A binder for this site on a YdhG-like domain-containing protein from unclassified Methanomassiliicoccales has to reconcile different kinds of chemistry. The target offers a lysine-rich N-terminal loop, a tyrosine flanked by arginines, and a threonine-rich stretch, so charged groups, greasy surfaces and exposed backbone all need suitable partners. The binder here is a nanobody. Its structures and the verdicts on them come from calculated interfaces, with no affinity ever measured.

Target sequence: MDGKKVRMAKGPESVEEYLAALPVTVQEIVGELRAVIRSAAPDSKEIFRYRIPIFVHHGHLVGYAAYQDHYSLHLMSPELMRRFEDDLSAYGRTTATIHFSYDDPLPKDLIYRLVKARMAENEARE

Starting nanobody: QVQLVESGGGSAQPGGSLRLSCAVSGSGFDIRRAGWFRQAPGKQRELVARIDVLDGTANYADSVKGRFTISRDNGWNTVYLQSNSLKPEDSAVYYCNVNVEREGTYDYYVYWGQGTQVTVSS

Here is the predicted structure of the unmutated complex.
């Protein structure tokens, strides 16, 4: 039985359109995050889903998004958020998302380790 | 097409526990939100618990906070509701619900399971 449709407002339809709509300084900051993710997951594919860029490696891996007052890494794993709780203590976060201030340096080594751990979670799945 | 199949319902004593499961199948979609609703005879269907795919935030009805926990596997093939400290007023048909996105659209689609009965004796 078909699901009931709910219409949404239109916006960017690709990773390229999403990034191009961001302020240039935000594009640069998010570009650094994107580069770290790609270094950890060089064979991953980047798609546009949930109105944000999503990396795919044996399923959805991580996503990222920019907002007016912060940008985010969507880890999509509450278990890893708990396992890395000590490393994440300095950052705002939800159950599965880490918030970064535009004014702070990007913690590249931590992000690399988080993405590698997510890859292992996806690969262990049957 | 999205298919939802609930299981794990049944009878329980007050103070007991039940674990409800919702198997999600189909292709060409990505889950945005998943949840559990319930409906007792003569009452409107009410939200019990809902979880968001991206930030992992769970929301609960006040009547179940601290007793019920929504969770899922990493692949979102199954969504769970762990129902502890059950009370007679928890007796209802419990429905799994998902909101999905389909490739190539900005529209959400809402799907419901057929429901599973939970009965807590008095």
């Amino acid at each position: 039985m078909d699901g009931k449709k709910v219409r949404m407002a239109k916006g960017p339809e690709s990773v390229e359109e999403y990034l191009a709509a961001l302020p240039v300084t935000v594009q640069e900051i998010v570009g650094e995050l994107r580069a770290v993710i790609r270094s950890a997951a060089p064979d991953s594919k980047e798609i546009f889903r949930y109105r944000i860029p999503i990396f795919v490696h044996h399923g959805h891996l991580v996503g990222y998004a920019a907002y007016q007052d912060h940008y985010s890494l969507h880890l999509m794993s509450p278990e890893l958020m708990r396992r890395f709780e000590d490393d994440l203590s300095a950052y705002g976060r939800t159950t599965a998302t880490i918030h970064f201030s535009y004014d702070d340096p990007l913690p590249k080594d931590l992000i690399y380790r988080l993405v590698k751990a997510r890859m292992a979670e996806n690969e262990a799945r049957e | 097409q999205v298919q939802l199949v609930e299981s794990g319902g049944g009878s329980a004593q007050p103070g007991g526990s039940l674990r409800l499961s919702c198997a999600v199948s189909g292709s060409g979609f990505d889950i945005r939100r998943a949840g559990w609703f319930r409906q007792a005879p003569g009452k409107q269907r009410e939200l019990v618990a809902r979880i968001d795919v991206l930030d992992g935030t769970a929301n609960y009805a006040d009547s179940v906070k601290g007793r019920f926990t929504i969770s899922r596997d990493n692949g979102w093939n199954t969504v769970y509701l762990q129902s502890n400290s059950l009370k007679p007023e928890d007796s209802a048909v419990y429905y799994c619900n998902v909101n999905v996105e389909r490739e190539g659209t900005y529209d959400y689609y809402v799907y419901w399971g057929q429901g599973t009965q939970v009965t807590v004796s008095s």

Residues are numbered sequentially along each chain, without an antibody numbering scheme. Every substitution is in the nanobody, and each mutant is compared with the incumbent, the best design so far.

## p.Leu54Phe

The CDR2 substitution p.Leu54Phe is predicted to weaken binding. Leu54 rests against target Tyr50, Ile52 and Met76, whereas the mutant cannot be placed reliably. This hydrophobic patch may accommodate leucine more easily than a larger, rigid ring.

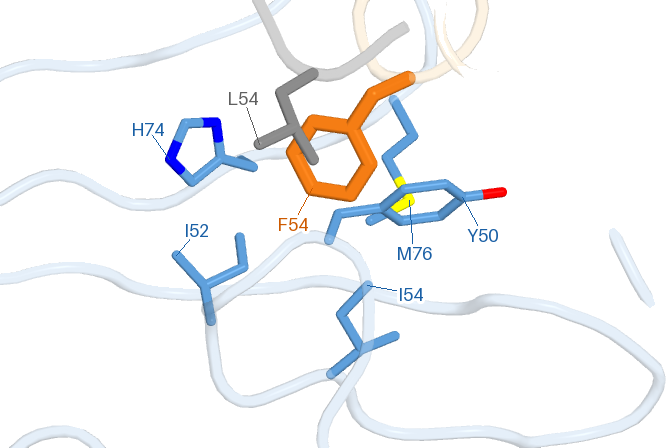
Close-up of p.Leu54Phe near target Tyr50, Ile52 and Met76, with the old side chain gray, the new one orange and target residues blue. Here and below, any dashes link polar atoms that lie close in one sampled model; only those that persist from model to model count as bonds in the text.

## p.Tyr108Thr

In CDR3, p.Tyr108Thr leaves predicted affinity about level, so the starting design stays. Threonine gives up the tyrosine's contact with target Met8 but retains the backbone pairing with target Val6. Such main-chain hydrogen bonds need no aromatic ring, which may explain the tolerance.

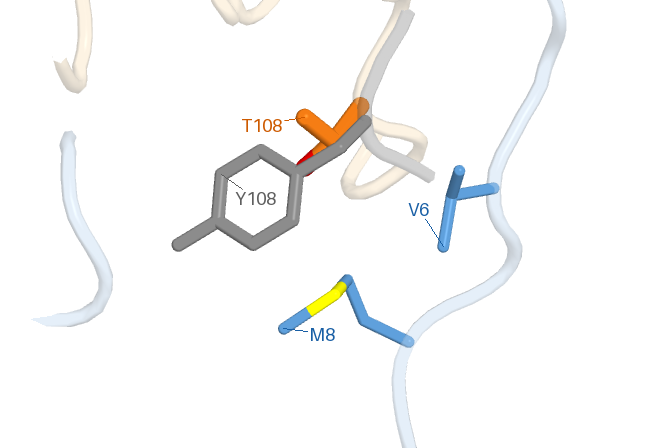
Position 108 with p.Tyr108Thr, beside target Val6 and Met8.

## p.Tyr109Phe

The calculation is essentially indifferent to p.Tyr109Phe, and it is not adopted. Either CDR3 ring lies against target Lys5, suggesting that the tyrosine hydroxyl adds little.

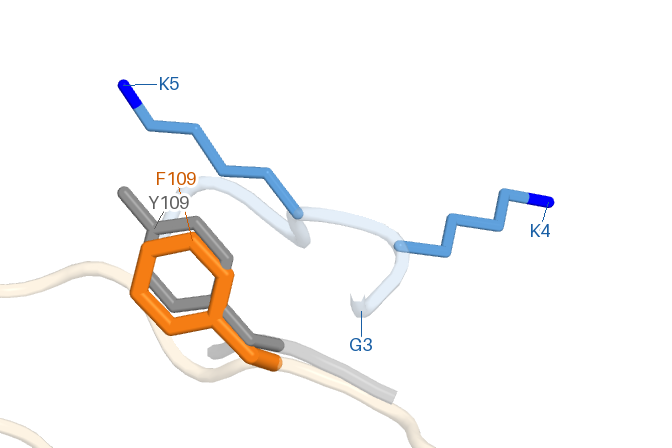
The substitution p.Tyr109Phe alongside target Gly3, Lys4 and Lys5.

## p.Asp30Tyr

With p.Asp30Tyr in CDR1, predicted affinity increases, and this mutant becomes the incumbent. Asp30 touches target Arg49, Tyr50 and His60 and forms a salt bridge with the arginine. Tyr30 replaces the bridge with a hydrogen bond, still packing against Arg49 and Tyr50 but no longer against His60.

Elsewhere, binder Glu101 loses its packing with target Tyr50, and binder Tyr106 parts from target Pro12. A broad ring with a polar tip plausibly suits the arginine and tyrosine well enough to offset these losses.

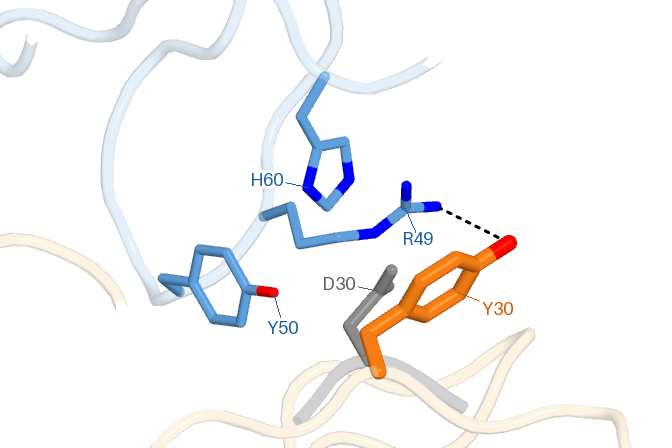
Target Arg49, Tyr50 and His60 around p.Asp30Tyr.

## p.Asp55His

The CDR2 mutant p.Asp55His is strongly disfavored by the calculation. Asp55 sits against target Thr94, with a backbone hydrogen bond to it and main-chain pairing with target Thr95 and Ala96. Histidine yields no dependable pose, perhaps because its ring disturbs this close approach.

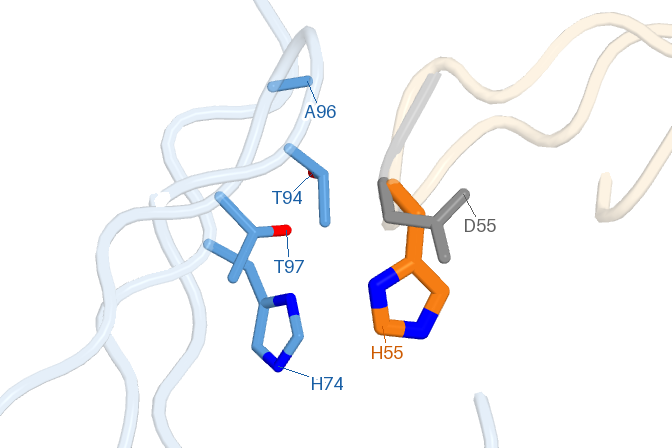
A view of p.Asp55His with target His74, Thr94, Ala96 and Thr97.

## p.Tyr108Phe

Predicted affinity decreases sharply with p.Tyr108Phe. In the incumbent, Tyr108 pairs with the backbone of target Val6 and contacts Val6 and Met8; the mutant's placement is uncertain. Tyrosine and the tolerated threonine both carry a hydroxyl, but no listed contact accounts for its importance, and threonine was tried before Tyr30 was present.

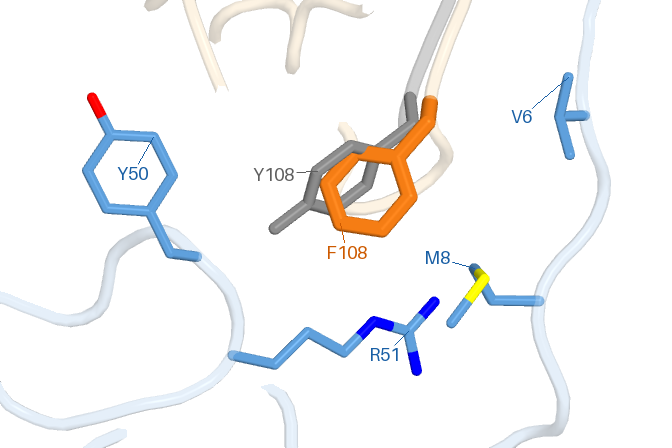
The substitution p.Tyr108Phe among target Val6, Met8, Tyr50 and Arg51.

## p.Thr57Met

Next, p.Thr57Met in CDR2 is inferior by the score. Both side chains touch target Thr94. Farther away, binder Glu101 shifts its packing from target Arg49 to Tyr50, and binder Tyr106 moves from target Glu13 to Gly11 and Pro12. The longer side chain may nudge the whole interface, though the local contact offers no explanation.

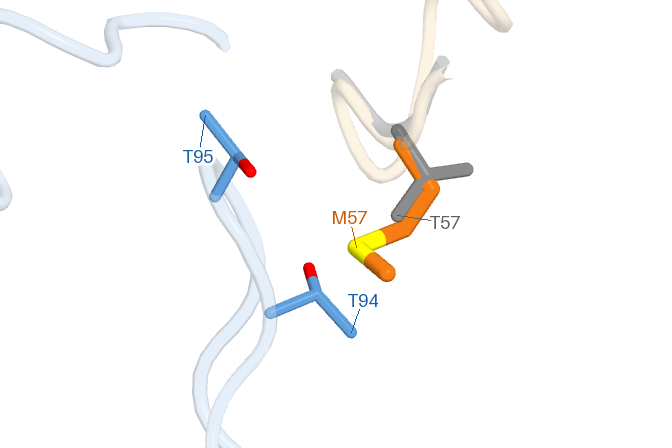
Target Thr94 and Thr95 beside p.Thr57Met.

## p.Tyr106Met

Predicted binding is little changed by p.Tyr106Met in CDR3, and the incumbent stands. Tyr106 contacts target Glu13 and Phe48 and hydrogen-bonds to the Glu13 backbone. Methionine loses that bond, keeps both contacts and adds target Arg51, so flexible packing may compensate for the missing hydroxyl.

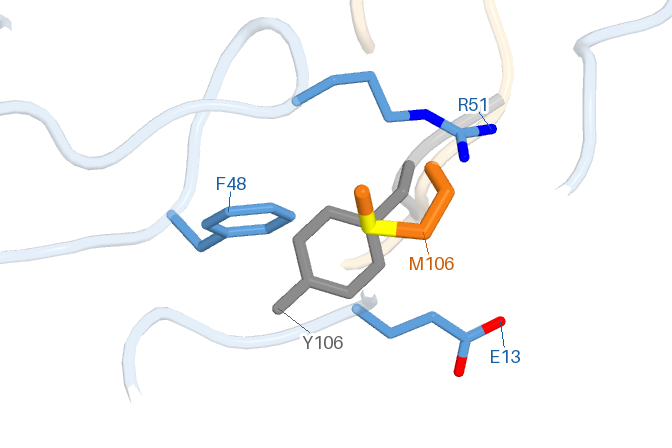
Close-up of p.Tyr106Met with target Glu13, Phe48 and Arg51.

## p.Ile31Leu

The CDR1 substitution p.Ile31Leu is predicted to weaken binding greatly. Both isomers make the same backbone hydrogen bond to target Tyr50. Binder Asn74 gains packing with target Arg125, but binder Leu54 and Tyr111 lose hydrogen bonds to target Thr97 and Gly3, respectively, and binder Glu101 loses packing with target Arg49. These scattered changes suggest that isoleucine helps shape the binder itself.

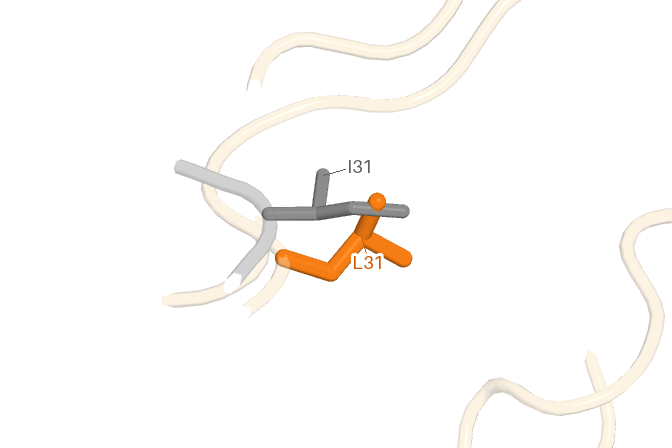
The substitution p.Ile31Leu, with no target residue near enough to draw.

## p.Asp55Tyr

By the score, p.Asp55Tyr is far inferior. The backbone bonds from Asp55 to target Thr94, Thr95 and Ala96 have no trustworthy counterpart, since the mutant's pose is unresolved. Together with histidine, this suggests that rings fit poorly here, although loss of the negative charge could also matter.

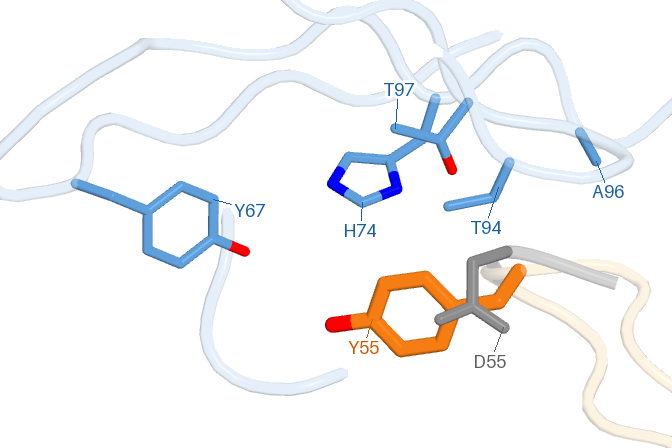
Target Tyr67, His74, Thr94, Ala96 and Thr97 surrounding p.Asp55Tyr.

## p.Gly56Thr

The calculation strongly disfavors p.Gly56Thr in CDR2. Gly56 only grazes target Thr95 and Ala96, and with threonine no convincing complex emerges. Branching right next to the backbone may restrict the loop or crowd its neighbors.

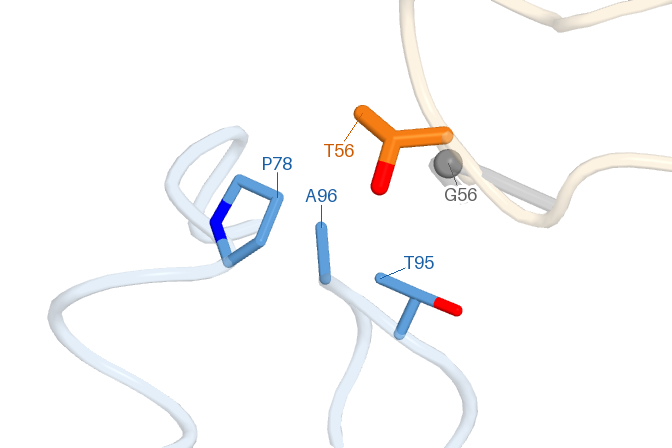
A view of p.Gly56Thr near target Pro78, Thr95 and Ala96.

## p.Val110Ala

The CDR3 substitution p.Val110Ala is predicted to strengthen binding and joins Tyr30 in the incumbent. Alanine preserves the backbone pairing with target Lys4 while dropping valine's contact with target Val6. Binder Tyr111 also loses a hydrogen bond to the target Gly3 backbone. Lost contacts do not explain the gain, but a smaller side chain might let the paired backbones settle more comfortably.

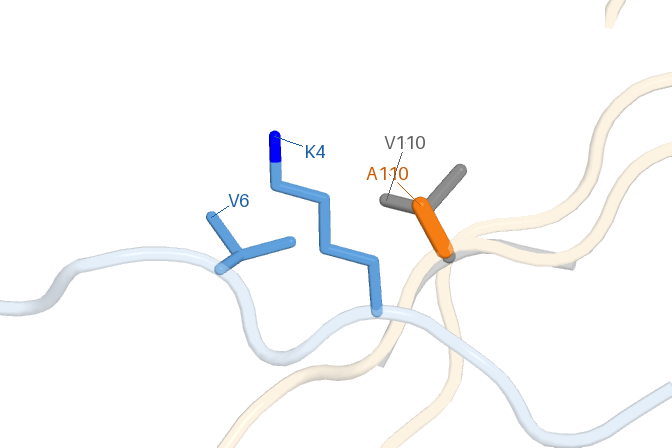
Position 110 with p.Val110Ala, beside target Lys4 and Val6.

## p.Ile31Val

With p.Ile31Val, predicted affinity decreases steeply. The backbone hydrogen bond to target Tyr50 survives, and new contacts even appear: binder Tyr30 with target His60, binder Tyr109 with target Gly3, and a salt bridge between binder Glu101 and target Arg49. These leave the decline unexplained. Since both leucine and valine fare badly, the loop may depend on isoleucine's exact size and shape.

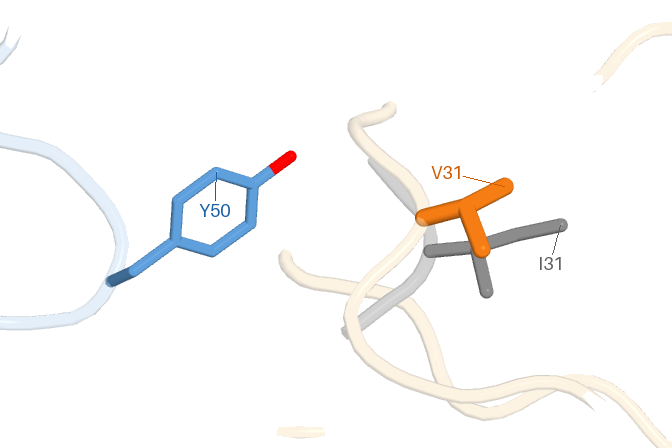
Target Tyr50 next to p.Ile31Val.

## p.Tyr109Glu

The mutant p.Tyr109Glu is heavily disfavored by the calculation. Tyr109 lies along target Lys4 and Lys5, whereas glutamate touches Gly3 and Lys5 without forming a salt bridge. Binder Tyr30, Tyr106 and Ala110 gain contacts with target His60, Pro12 and Gly3, respectively, to no net benefit. Given the tolerance for phenylalanine, a ring against the lysines' hydrocarbon stems seems more useful here than an opposite charge.

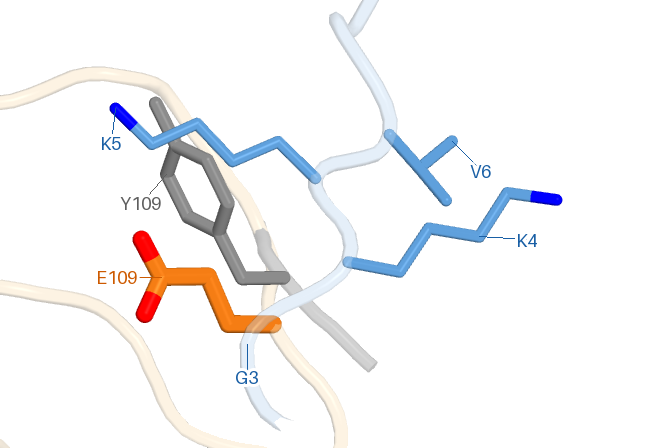
The substitution p.Tyr109Glu along target Gly3, Lys4, Lys5 and Val6.

## p.Tyr30Val

Back in CDR1, p.Tyr30Val is predicted to weaken binding considerably. Tyr30 covers target Arg49 and Tyr50, while the valine mutant has no reliable pose. Valine offers neither tyrosine's broad face nor the polar groups with which tyrosine and aspartate can engage an arginine, a likely reason for the decline.

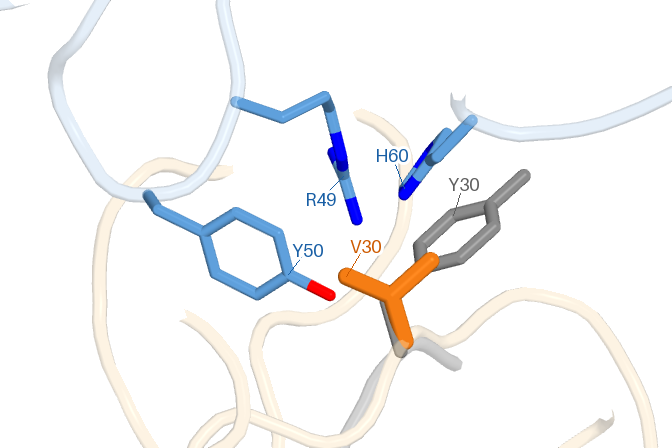
Close-up of p.Tyr30Val with target Arg49, Tyr50 and His60.

## p.Tyr111Asn

At the end of CDR3, p.Tyr111Asn is markedly inferior by the score. Tyr111 rests on target Asp2 and Gly3, and the asparagine mutant cannot be confidently positioned. A small amide probably cannot replace the flat surface that the ring presents to this loop.

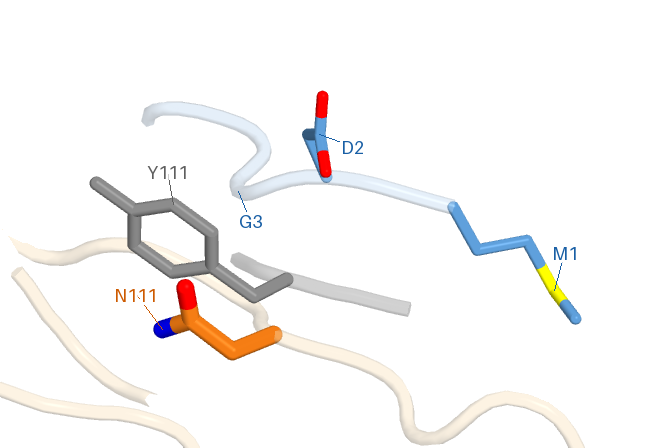
Target Met1, Asp2 and Gly3 near p.Tyr111Asn.

## p.Gly56Glu

The calculation favors p.Gly56Glu, which enters the incumbent. Where glycine merely brushes target Thr95 and Ala96, glutamate packs against both and reaches target Pro78. Binder Leu54 gains contact with target His74, while binder Asp55 loses its backbone pairing with target Thr95.

No salt bridge appears, so the benefit plausibly comes from packing. Unlike threonine, glutamate is unbranched near the backbone and may extend outward without crowding the loop.

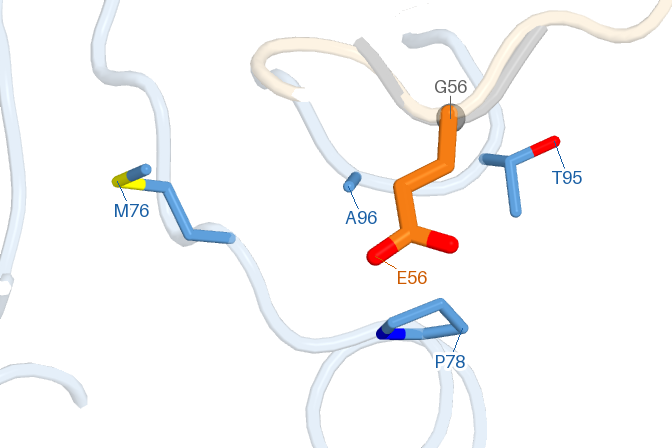
A view of p.Gly56Glu with target Met76, Pro78, Thr95 and Ala96.

## p.Arg32Tyr

Predicted affinity decreases substantially with p.Arg32Tyr in CDR1. Arg32 leans on target Tyr50, but the mutant's binding mode is uncertain. A flexible, positively charged side chain may meet that aromatic ring in a way that a second tyrosine cannot.

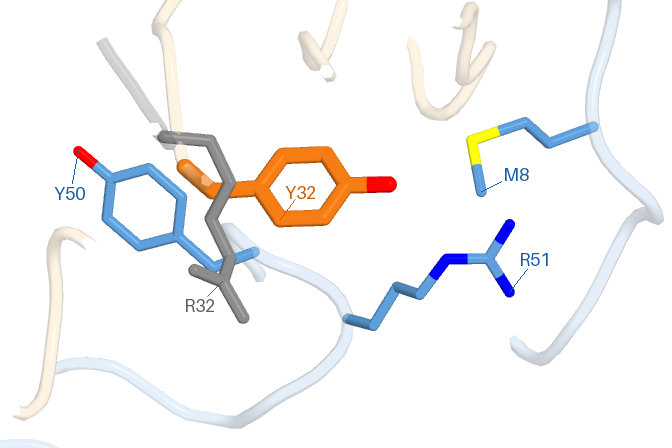
The substitution p.Arg32Tyr near target Met8, Tyr50 and Arg51.

## The resulting design

The best design carries p.Asp30Tyr, p.Gly56Glu and p.Val110Ala. It is far superior to the starting nanobody by the score, and its interface is modelled with confidence.

Final nanobody: QVQLVESGGGSAQPGGSLRLSCAVSGSGFYIRRAGWFRQAPGKQRELVARIDVLDETANYADSVKGRFTISRDNGWNTVYLQSNSLKPEDSAVYYCNVNVEREGTYDYYAYWGQGTQVTVSS

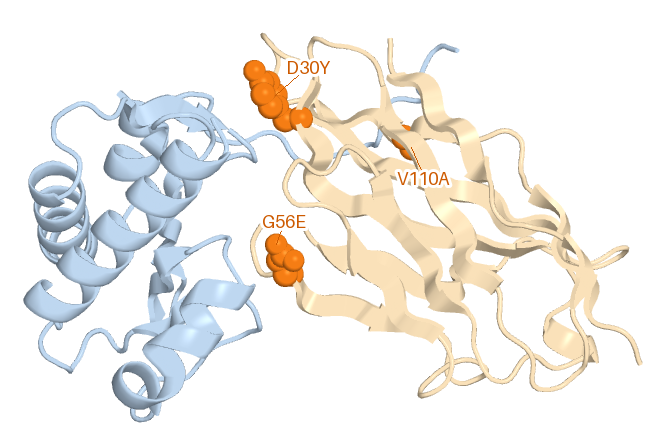
The whole final complex, with the target pale blue, the binder pale orange and side chains that differ from the start shown as orange spheres.

## What this target asks of a binder

Around target Arg49 and Tyr50, the predictions favor a ring with a polar tip at binder position 30, isoleucine at 31 and arginine at 32. Even conservative replacements at 31 are costly.

In CDR2, they favor leucine at 54 against the hydrophobic patch, compact aspartate at 55 beside target Thr94, glutamate at 56 reaching target Pro78, and threonine over methionine at 57. They disfavor rings at 54 and 55 and the branched threonine at 56.

CDR3 grips the target's N-terminal loop through backbone pairing at binder positions 108 and 110, with a salt bridge from binder Asp107 to target Lys5, a position left untested. Here the predictions favor small alanine at 110 and aromatic surfaces at 109 and 111, and they disfavor glutamate at 109 and asparagine at 111. Position 106 tolerates methionine, and 108 tolerates threonine in the starting design, but phenylalanine at 108 is best avoided. Overall, the calculation appears to reward fitting side chains and paired backbones more than extra contacts or opposite charges alone.